The starting design was a 121-residue nanobody (VHH), modelled against a mostly helical patch of DNA polymerase III subunit beta from Clostridium botulinum. All structures and binding outcomes described here were computed, not measured.

Target sequence: MKFIISRKDLLNRLNGISEAITNSSSEALLKDIVIVAGYNTLYLMGKYLDFKITLQTNCEVLEVGTILVESEIFKNIIEDIDDDYITVKSFDHNCINISSINSNLNIFTKNITTYL

Starting nanobody: QVQLVESGGGLVQPGGSLRLSCAASGIIGEIKSAGWYRQAPGKQRELVARSISIKLLIYADSVKGRFTISRDNDKSTVYLQMNSLKPEDTAVYYCNIKQRIGDSPDLKKSWGQGTQVTVSS

The two are predicted to dock like this:
């Protein structure tokens, strides 16, 4: 999986998922996000119990694919980036690289079979 | 206005230790992240260590295992413990803090004026 996206658009969708999940009940907390890179579109999915939400945004997709990441870690990294555009690339089956003009770091992904 | 005051720099021999402190005042929002950067003469400012959240810490490869970033949010203070110092660690060290103000997706950045660290025999 590899895509290039506006930081602001990505963060807006991450915040939207988090808000929708926390509004579903007083105890709801977003743990994980599924990210699906399709044709020129990114799909972000979150859930709590039976409540599910999917948001989408347009971006440049260089390689299609799916990852599962811890929402708080991913959101904190994206929020901390200074640059307008972010490249996300998967590698080593269980990692992603998050890079921009002034940022470059790697985080672990989760096994998606544990999500279902 | 936010003011950042670095302290704890100085002259130290190779293998020595220093602890840098960065005290923040005039914080109007929530401190989300903080970090230490350094700039040697004729070089660009580079990342040394960053606390993206309280538990999400990143380090430059050149300082891993030797430097430790920490922070005390109650005192609005950021620390850098520097152990096993080398001559190549000689630089001006700058503190950086990012605040969330309101619901903005963009964090407000603030920089300190820097503290000199010199490692030589």
């Amino acid at each position: 999986m590899k895509f290039i996206i506006s930081r602001k658009d990505l963060l807006n969708r991450l915040n939207g998922i988090s808000e929708a999940i926390t509004n579903s009940s007083s105890e709801a907390l977003l743990k994980d996000i599924v990210i699906v890179a399709g044709y020129n579109t990114l799909y972000l999915m979150g859930k709590y119990l039976d409540f599910k939400i999917t948001l989408q945004t347009n971006c440049e997709v260089l390689e299609v694919g799916t990852i599962l990441v811890e929402s708080e870690i991913f959101k904190n990294i994206i929020e901390d980036i200074d640059d307008d555009y972010i490249t996300v690339k998967s590698f080593d089956h269980n990692c992603i690289n998050i890079s921009s003009i002034n940022s470059n770091l790697n985080i672990f992904t989760k096994n998606i079979t544990t999500y279902l | 206005q936010v003011q950042l005051v670095e302290s704890g720099g100085g002259l130290v021999q190779p293998g020595g230790s220093l602890r840098l402190s960065c005290a923040a005042s005039g914080i109007i929002g929530e401190i989300k992240s903080a970090g230490w950067y350094r700039q040697a003469p004729g070089k660009q400012r580079e990342l040394v260590a960053r606390s993206i959240s309280i538990k999400l810490l990143i380090y430059a490869d050149s300082v891993k295992g030797r430097f430790t970033i920490s922070r005390d949010n109650d005192k609005s203070t950021v620390y850098l413990q520097m152990n096993s110092l080398k001559p190549e660690d000689t630089a001006v060290y700058y503190c950086n803090i990012k605040q969330r103000i309101g619901d903005s997706p963009d964090l407000k950045k603030s920089w300190g004026q820097g503290t000199q660290v010199t490692v030589s025999s």

Residues are numbered sequentially along each chain, not by an antibody scheme. Target Asp80 received a hydrogen bond from Ser33 of CDR1 and salt bridges from Arg50 of CDR2 and Lys98 of CDR3. Lys98 also bonded to its backbone and paired with target Asp82. In CDR2, Ile52 lay against target Asn76, Ile77 and Asp80, and Leu56 against Ile77. In CDR3, Arg100 paired with target Glu79, Leu107 and Lys109 rested on Glu79 and Asp82, respectively, and Asp106 and the backbone of Pro105 engaged target Arg7. Each mutant was compared with its parent, the best design up to that point.

Introduced into the binder, I52Y+D106N severely compromised predicted affinity. The mutant could not be placed reliably on the target. In the parent, Ile52 had fitted against three helix residues and Asp106 had paired with target Arg7. Tyrosine may have been too bulky, and asparagine lacks the charge for a salt bridge, but the two effects were not separated.

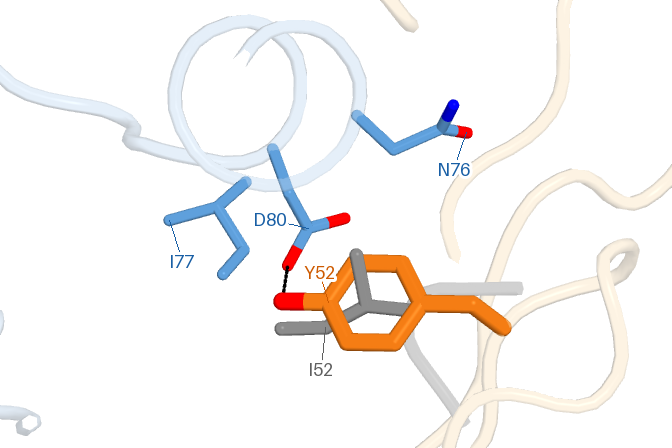
I52Y beside target Asn76, Ile77 and Asp80, with the old side chain in gray, the new one in orange and target residues in blue. The close-ups each come from a single predicted structure, whose polar contacts are dashed; the discussion ignores those that don't recur across predictions.

With L56Y+R100Y, the binder's modelled hold on the target was much looser. Tyr56 gave up the leucine's contact with target Ile77, instead hydrogen-bonding to Glu70 and lying against Glu72 and Ile73. Tyr100 reduced the salt bridge with target Glu79 to a hydrogen bond, although binder Lys32 now paired with that glutamate. The new contacts apparently did not make up for those lost.

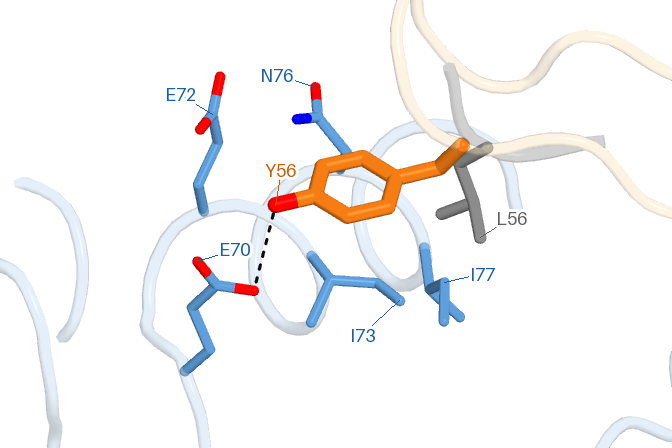
L56Y with target Glu70, Glu72, Ile73, Asn76 and Ile77.

For the P105V+D106L+L107P mutant, predicted affinity fell far below that of the parent. Both links to target Arg7, the backbone hydrogen bond from position 105 and the salt bridge from 106, disappeared. Leu106 found no lasting partner, Val105 only grazed target Glu79, and Pro107 left Glu79 to brush Asp82. Binder Lys98 also lost its salt bridge to Asp80, suggesting a wider displacement of CDR3 that could not be assigned to one replacement.

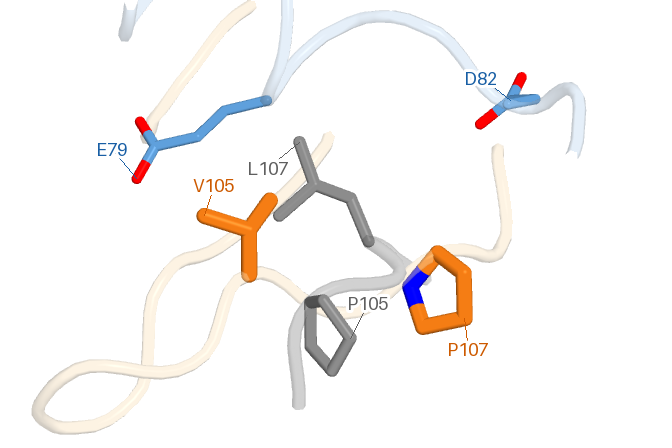
P105V and L107P near target Glu79 and Asp82, with the old binder superposed on the new pose.

Computed affinity following L56M+K98R was far lower. No dependable binding mode emerged. Arginine preserved the charge with which Lys98 had bridged target Asp80 and Asp82, but its broad guanidinium group may not have suited that geometry. The more flexible methionine at position 56 could equally have weakened the fit against target Ile77.

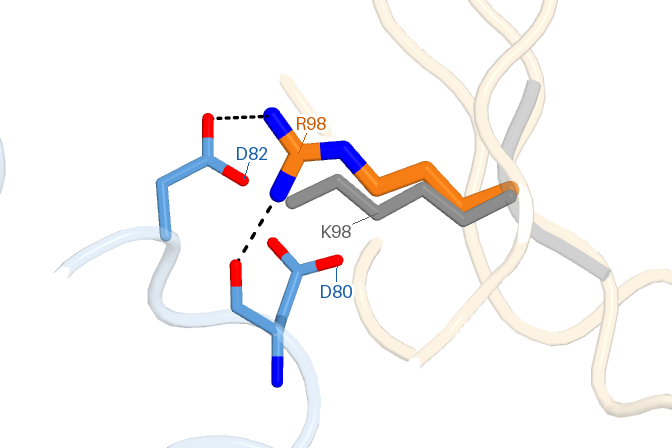
K98R with target Asp80 and Asp82.

The L107N mutant registered a drop in predicted affinity. Leu107 had rested on target Glu79, whereas the polar asparagine made only glancing contact with Arg7, Glu79 and Asp82. Binder Arg100 lost its salt bridge to Glu79, and Pro105 and Asp106 both released Arg7; a new pairing of binder Lys32 with Glu79 did not compensate. The leucine therefore seemed to help seat the surrounding loop.

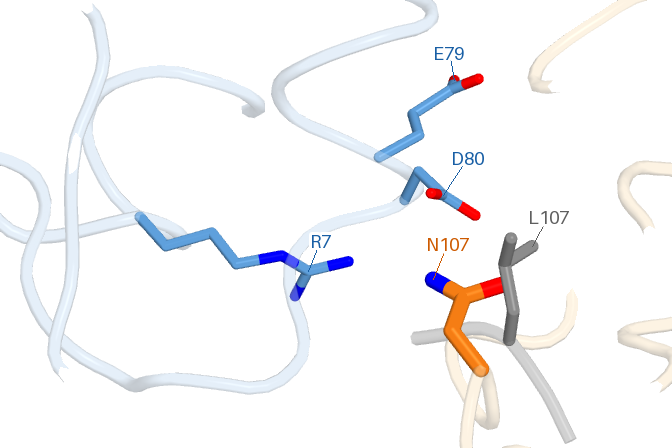
L107N with target Arg7, Glu79 and Asp80.

For the binder in complex with the target, S53T was predicted to enhance affinity. Ser53 in CDR2 had scarcely reached target Asn76, whereas threonine packed against it, and binder Asp106 gained a second salt bridge, to target Lys8. The added methyl group plausibly filled a small gap while the hydroxyl was retained. This mutant became the parent.

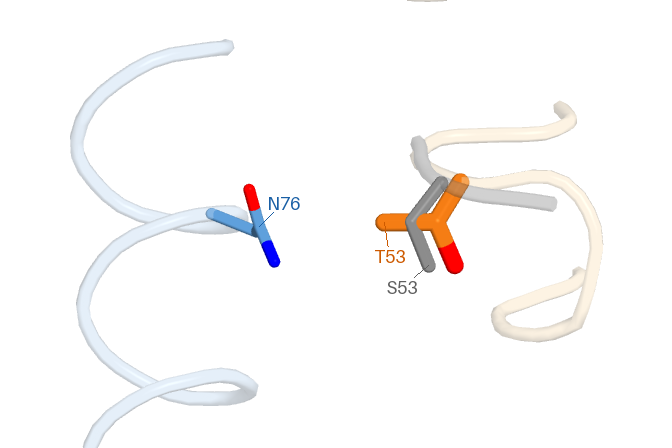
S53T beside target Asn76.

When G29Y+Q99T was introduced, predicted affinity was essentially conserved. Neither position, in CDR1 and CDR3 respectively, had a persistent target contact before or after replacement. Elsewhere, binder Lys32 gained a salt bridge to target Glu79 while Asp106 lost the one to Lys8, changes that may have offset each other. The replacements were not carried forward.

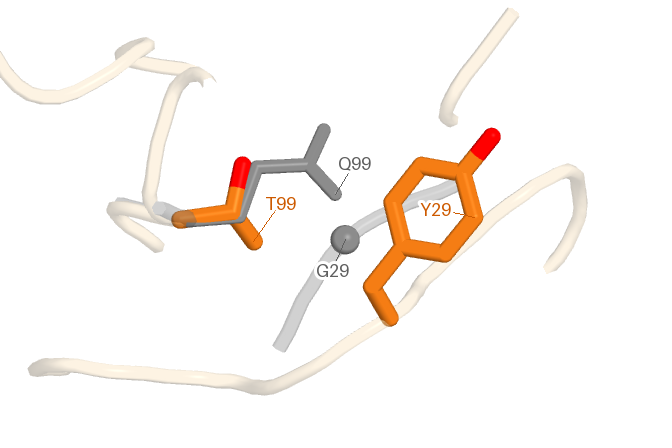
G29Y and Q99T, with no target residue close enough to be drawn.

R50Y+I52L left the modelled hold on the target far looser. Tyr50 still hydrogen-bonded to target Asp80 and lay against it, but could not reproduce the arginine's salt bridge. Leu52 touched the same three residues as isoleucine, and binder Lys32 picked up contacts with Asn76 and Asp80. Loss of the charge at position 50 was the more evident explanation, although a poorer fit of leucine was not excluded.

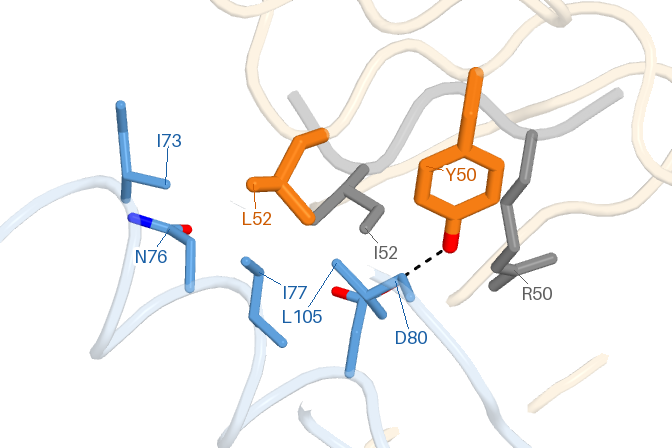
I52L and R50Y with target Ile73, Asn76, Ile77, Asp80 and Leu105.

For I58T+P105V, predicted affinity rose relative to the parent. In CDR3, Val105 kept the backbone hydrogen bond to target Arg7 and added nonpolar packing against Leu11. In CDR2, the smaller Thr58 retained only a trace of the isoleucine's contact with Leu105, on a target strand. The Leu11 contact offered a plausible reason for the gain, but neither replacement was tested alone. Valine at 105 was evidently acceptable here, with Asp106 and Leu107 intact, and both replacements were carried forward.

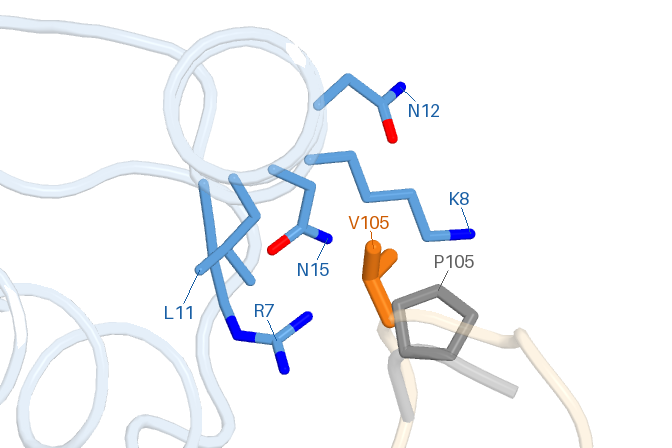
P105V with target Arg7, Lys8, Leu11, Asn12 and Asn15.

Following S33G+R50I+K109R, computed affinity was much lower. The prediction did not settle on a bound arrangement. Glycine and isoleucine removed two groups that had engaged target Asp80, the Ser33 hydroxyl and the Arg50 charge, which may have left that carboxylate poorly satisfied. Arginine kept the charge with which Lys109 had been pairing with target Asp82, and its own effect was unresolved.

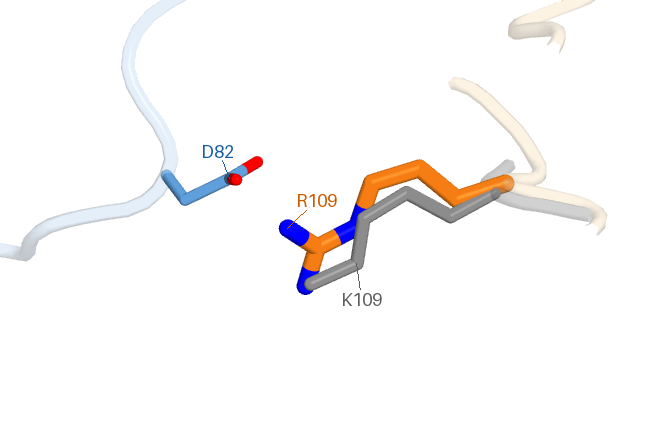
K109R near target Asp82, with the mutant superposed on the earlier design's pose.

V105W+L107R showed a steep decline in predicted affinity. The large Trp105 lay against target Glu79 and Asp80, abandoning the valine's contacts with Arg7 and Leu11. Leu107 had only lightly touched Glu79 in this parent; Arg107 contacted target Asp82 and bonded to its backbone, but also brought a positive charge up against Arg7. Binder Asp106 lost both salt bridges. Bulk and charge repulsion may together have pushed the loop out of position.

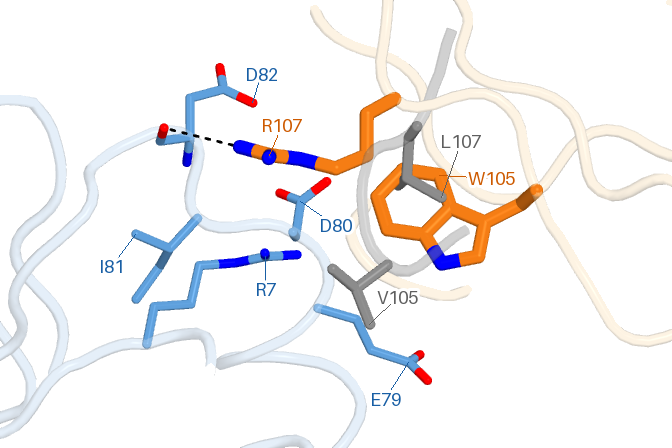
V105W and L107R with target Arg7, Glu79, Asp80, Ile81 and Asp82, the old binder being superposed on the new pose.

In the modelled complex, I54E was an affinity-neutral replacement. Neither isoleucine nor glutamate at this CDR2 position made sustained contact with the target, which probably explained why a new charge was tolerated. The parent was retained.

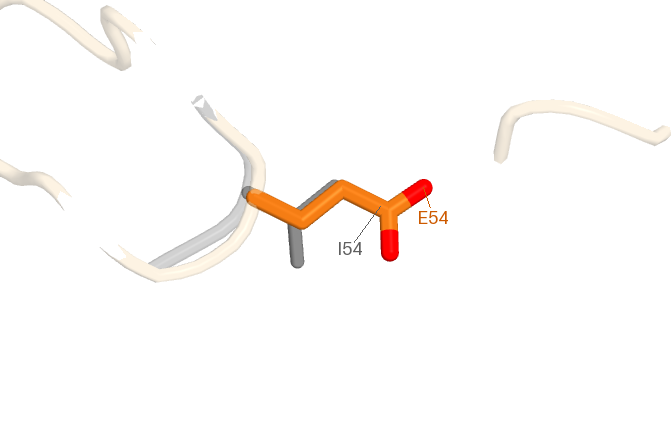
I54E, with no target residue near enough to be shown.

Introducing E30S gave a predicted affinity that was about the same as the parent's. This CDR1 position had no stable target partner as either glutamate or serine, so removing the charge apparently neither broke an interaction nor relieved a repulsion. The replacement was not adopted.

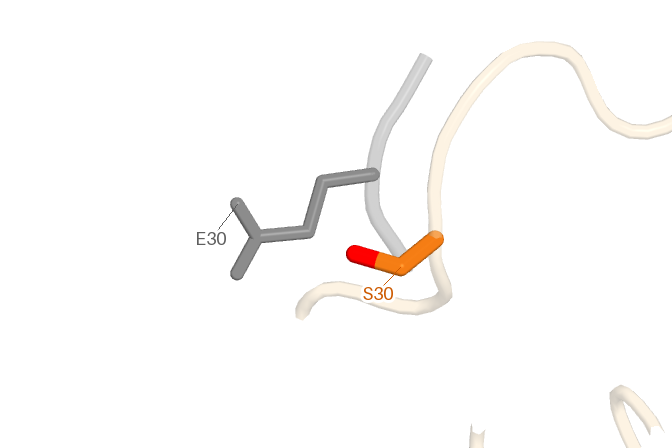
E30S, with no target residue within drawing range.

With E30S+I54E+G102P, the modelled hold on the target was tighter. None of the three positions contacted the target consistently before or after, but binder Leu107 regained its packing on target Glu79. Because E30S and I54E had each been neutral in the same parent, the gain pointed to G102P or to the combination. Proline in place of a flexible glycine may have stiffened CDR3 in a useful conformation, although direct contacts did not account for the result. All three replacements were kept.

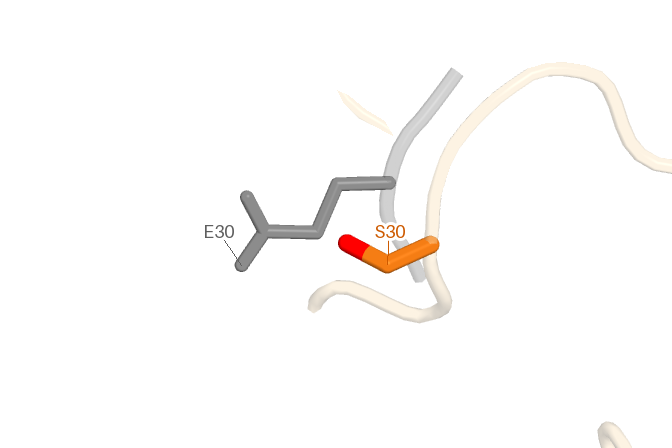
E30S as modelled in the triple mutant, with no target residue close enough to appear.

For K98Q+D106R+L107I, predicted affinity fell sharply. No credible placement on the target was obtained. Glutamine removed the charge that had paired with target Asp80 and Asp82, while arginine reversed the charge facing target Arg7 and Lys8. Either could have been disruptive, and any effect of isoleucine on the packing against Glu79 was obscured.

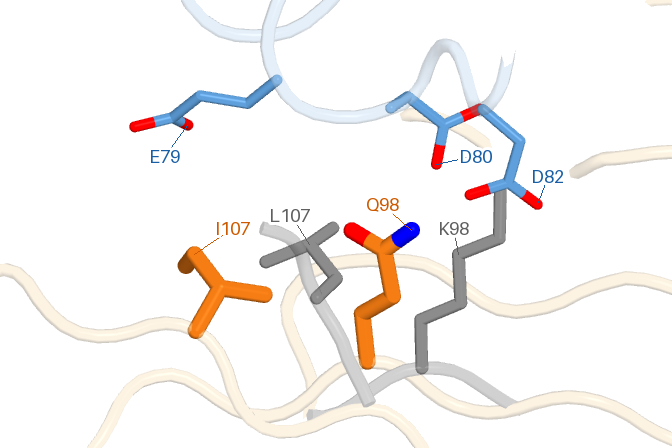
K98Q and L107I with target Glu79, Asp80 and Asp82.

Computed affinity after S33E was far lower. The mutant lacked a well-defined bound position. Ser33 had hydrogen-bonded to target Asp80, and glutamate would have put a longer, negatively charged side chain next to that carboxylate. Repulsion and crowding were the likely causes, and this single replacement was enough to produce the loss.

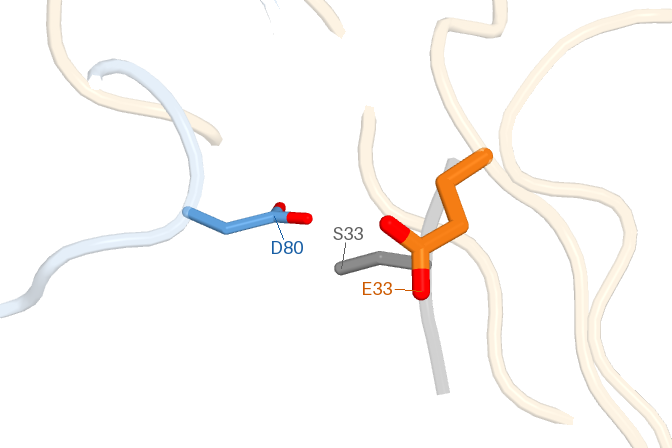
S33E beside target Asp80.

The best design overall carried E30S+S53T+I54E+I58T+G102P+P105V, and its predicted affinity was far higher than that of the starting nanobody.

Final nanobody: QVQLVESGGGLVQPGGSLRLSCAASGIIGSIKSAGWYRQAPGKQRELVARSITEKLLTYADSVKGRFTISRDNDKSTVYLQMNSLKPEDTAVYYCNIKQRIPDSVDLKKSWGQGTQVTVSS

Its interface was modelled with confidence and retained the original polar network. In addition, binder Lys32 engaged target Asn76 and Glu79, Thr58 rested on target Leu105, and Val105 lay against target Lys8 as well as Leu11.

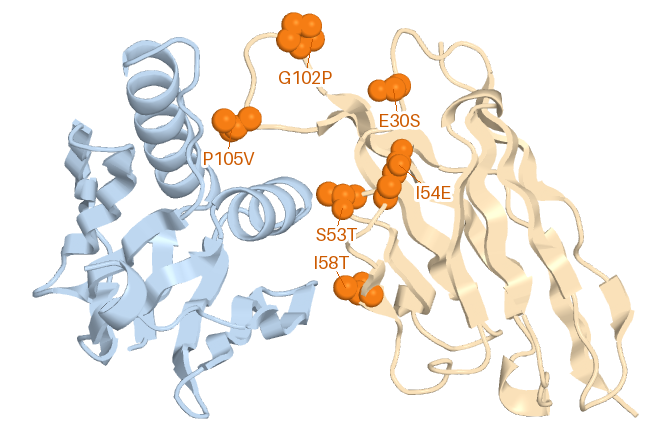
The final complex, with the target in pale blue, the binder in pale orange and side chains that differ from the start as orange spheres.

Overall, the predictions favored a binder that matched both charged regions of this target. The acidic cluster of Glu79, Asp80 and Asp82 was best met by a small hydrogen-bond donor at binder position 33 and by the positive side chains of Lys32, Arg50, Lys98, Arg100 and Lys109. The basic pair Arg7 and Lys8 called for a negative charge at position 106, with a backbone hydrogen bond from 105. Around these, modest side chains supplied the packing: Ile52, Thr53 and Leu56 on the helix bearing Asn76 and Ile77, Val105 on Leu11, and Leu107 on Glu79. Proline at 102 accompanied a gain, while positions 29, 30, 54 and 99 tolerated the replacements tried.

The predictions most directly disfavored an acid at position 33 and asparagine at 107. Mutants with aromatic residues at 50, 52, 56, 100 or 105, with arginine at 107, or without Lys98 or Asp106 also fared poorly, although each carried other replacements. The favored approach was to preserve the charge pairs and add small increments of packing at their edges.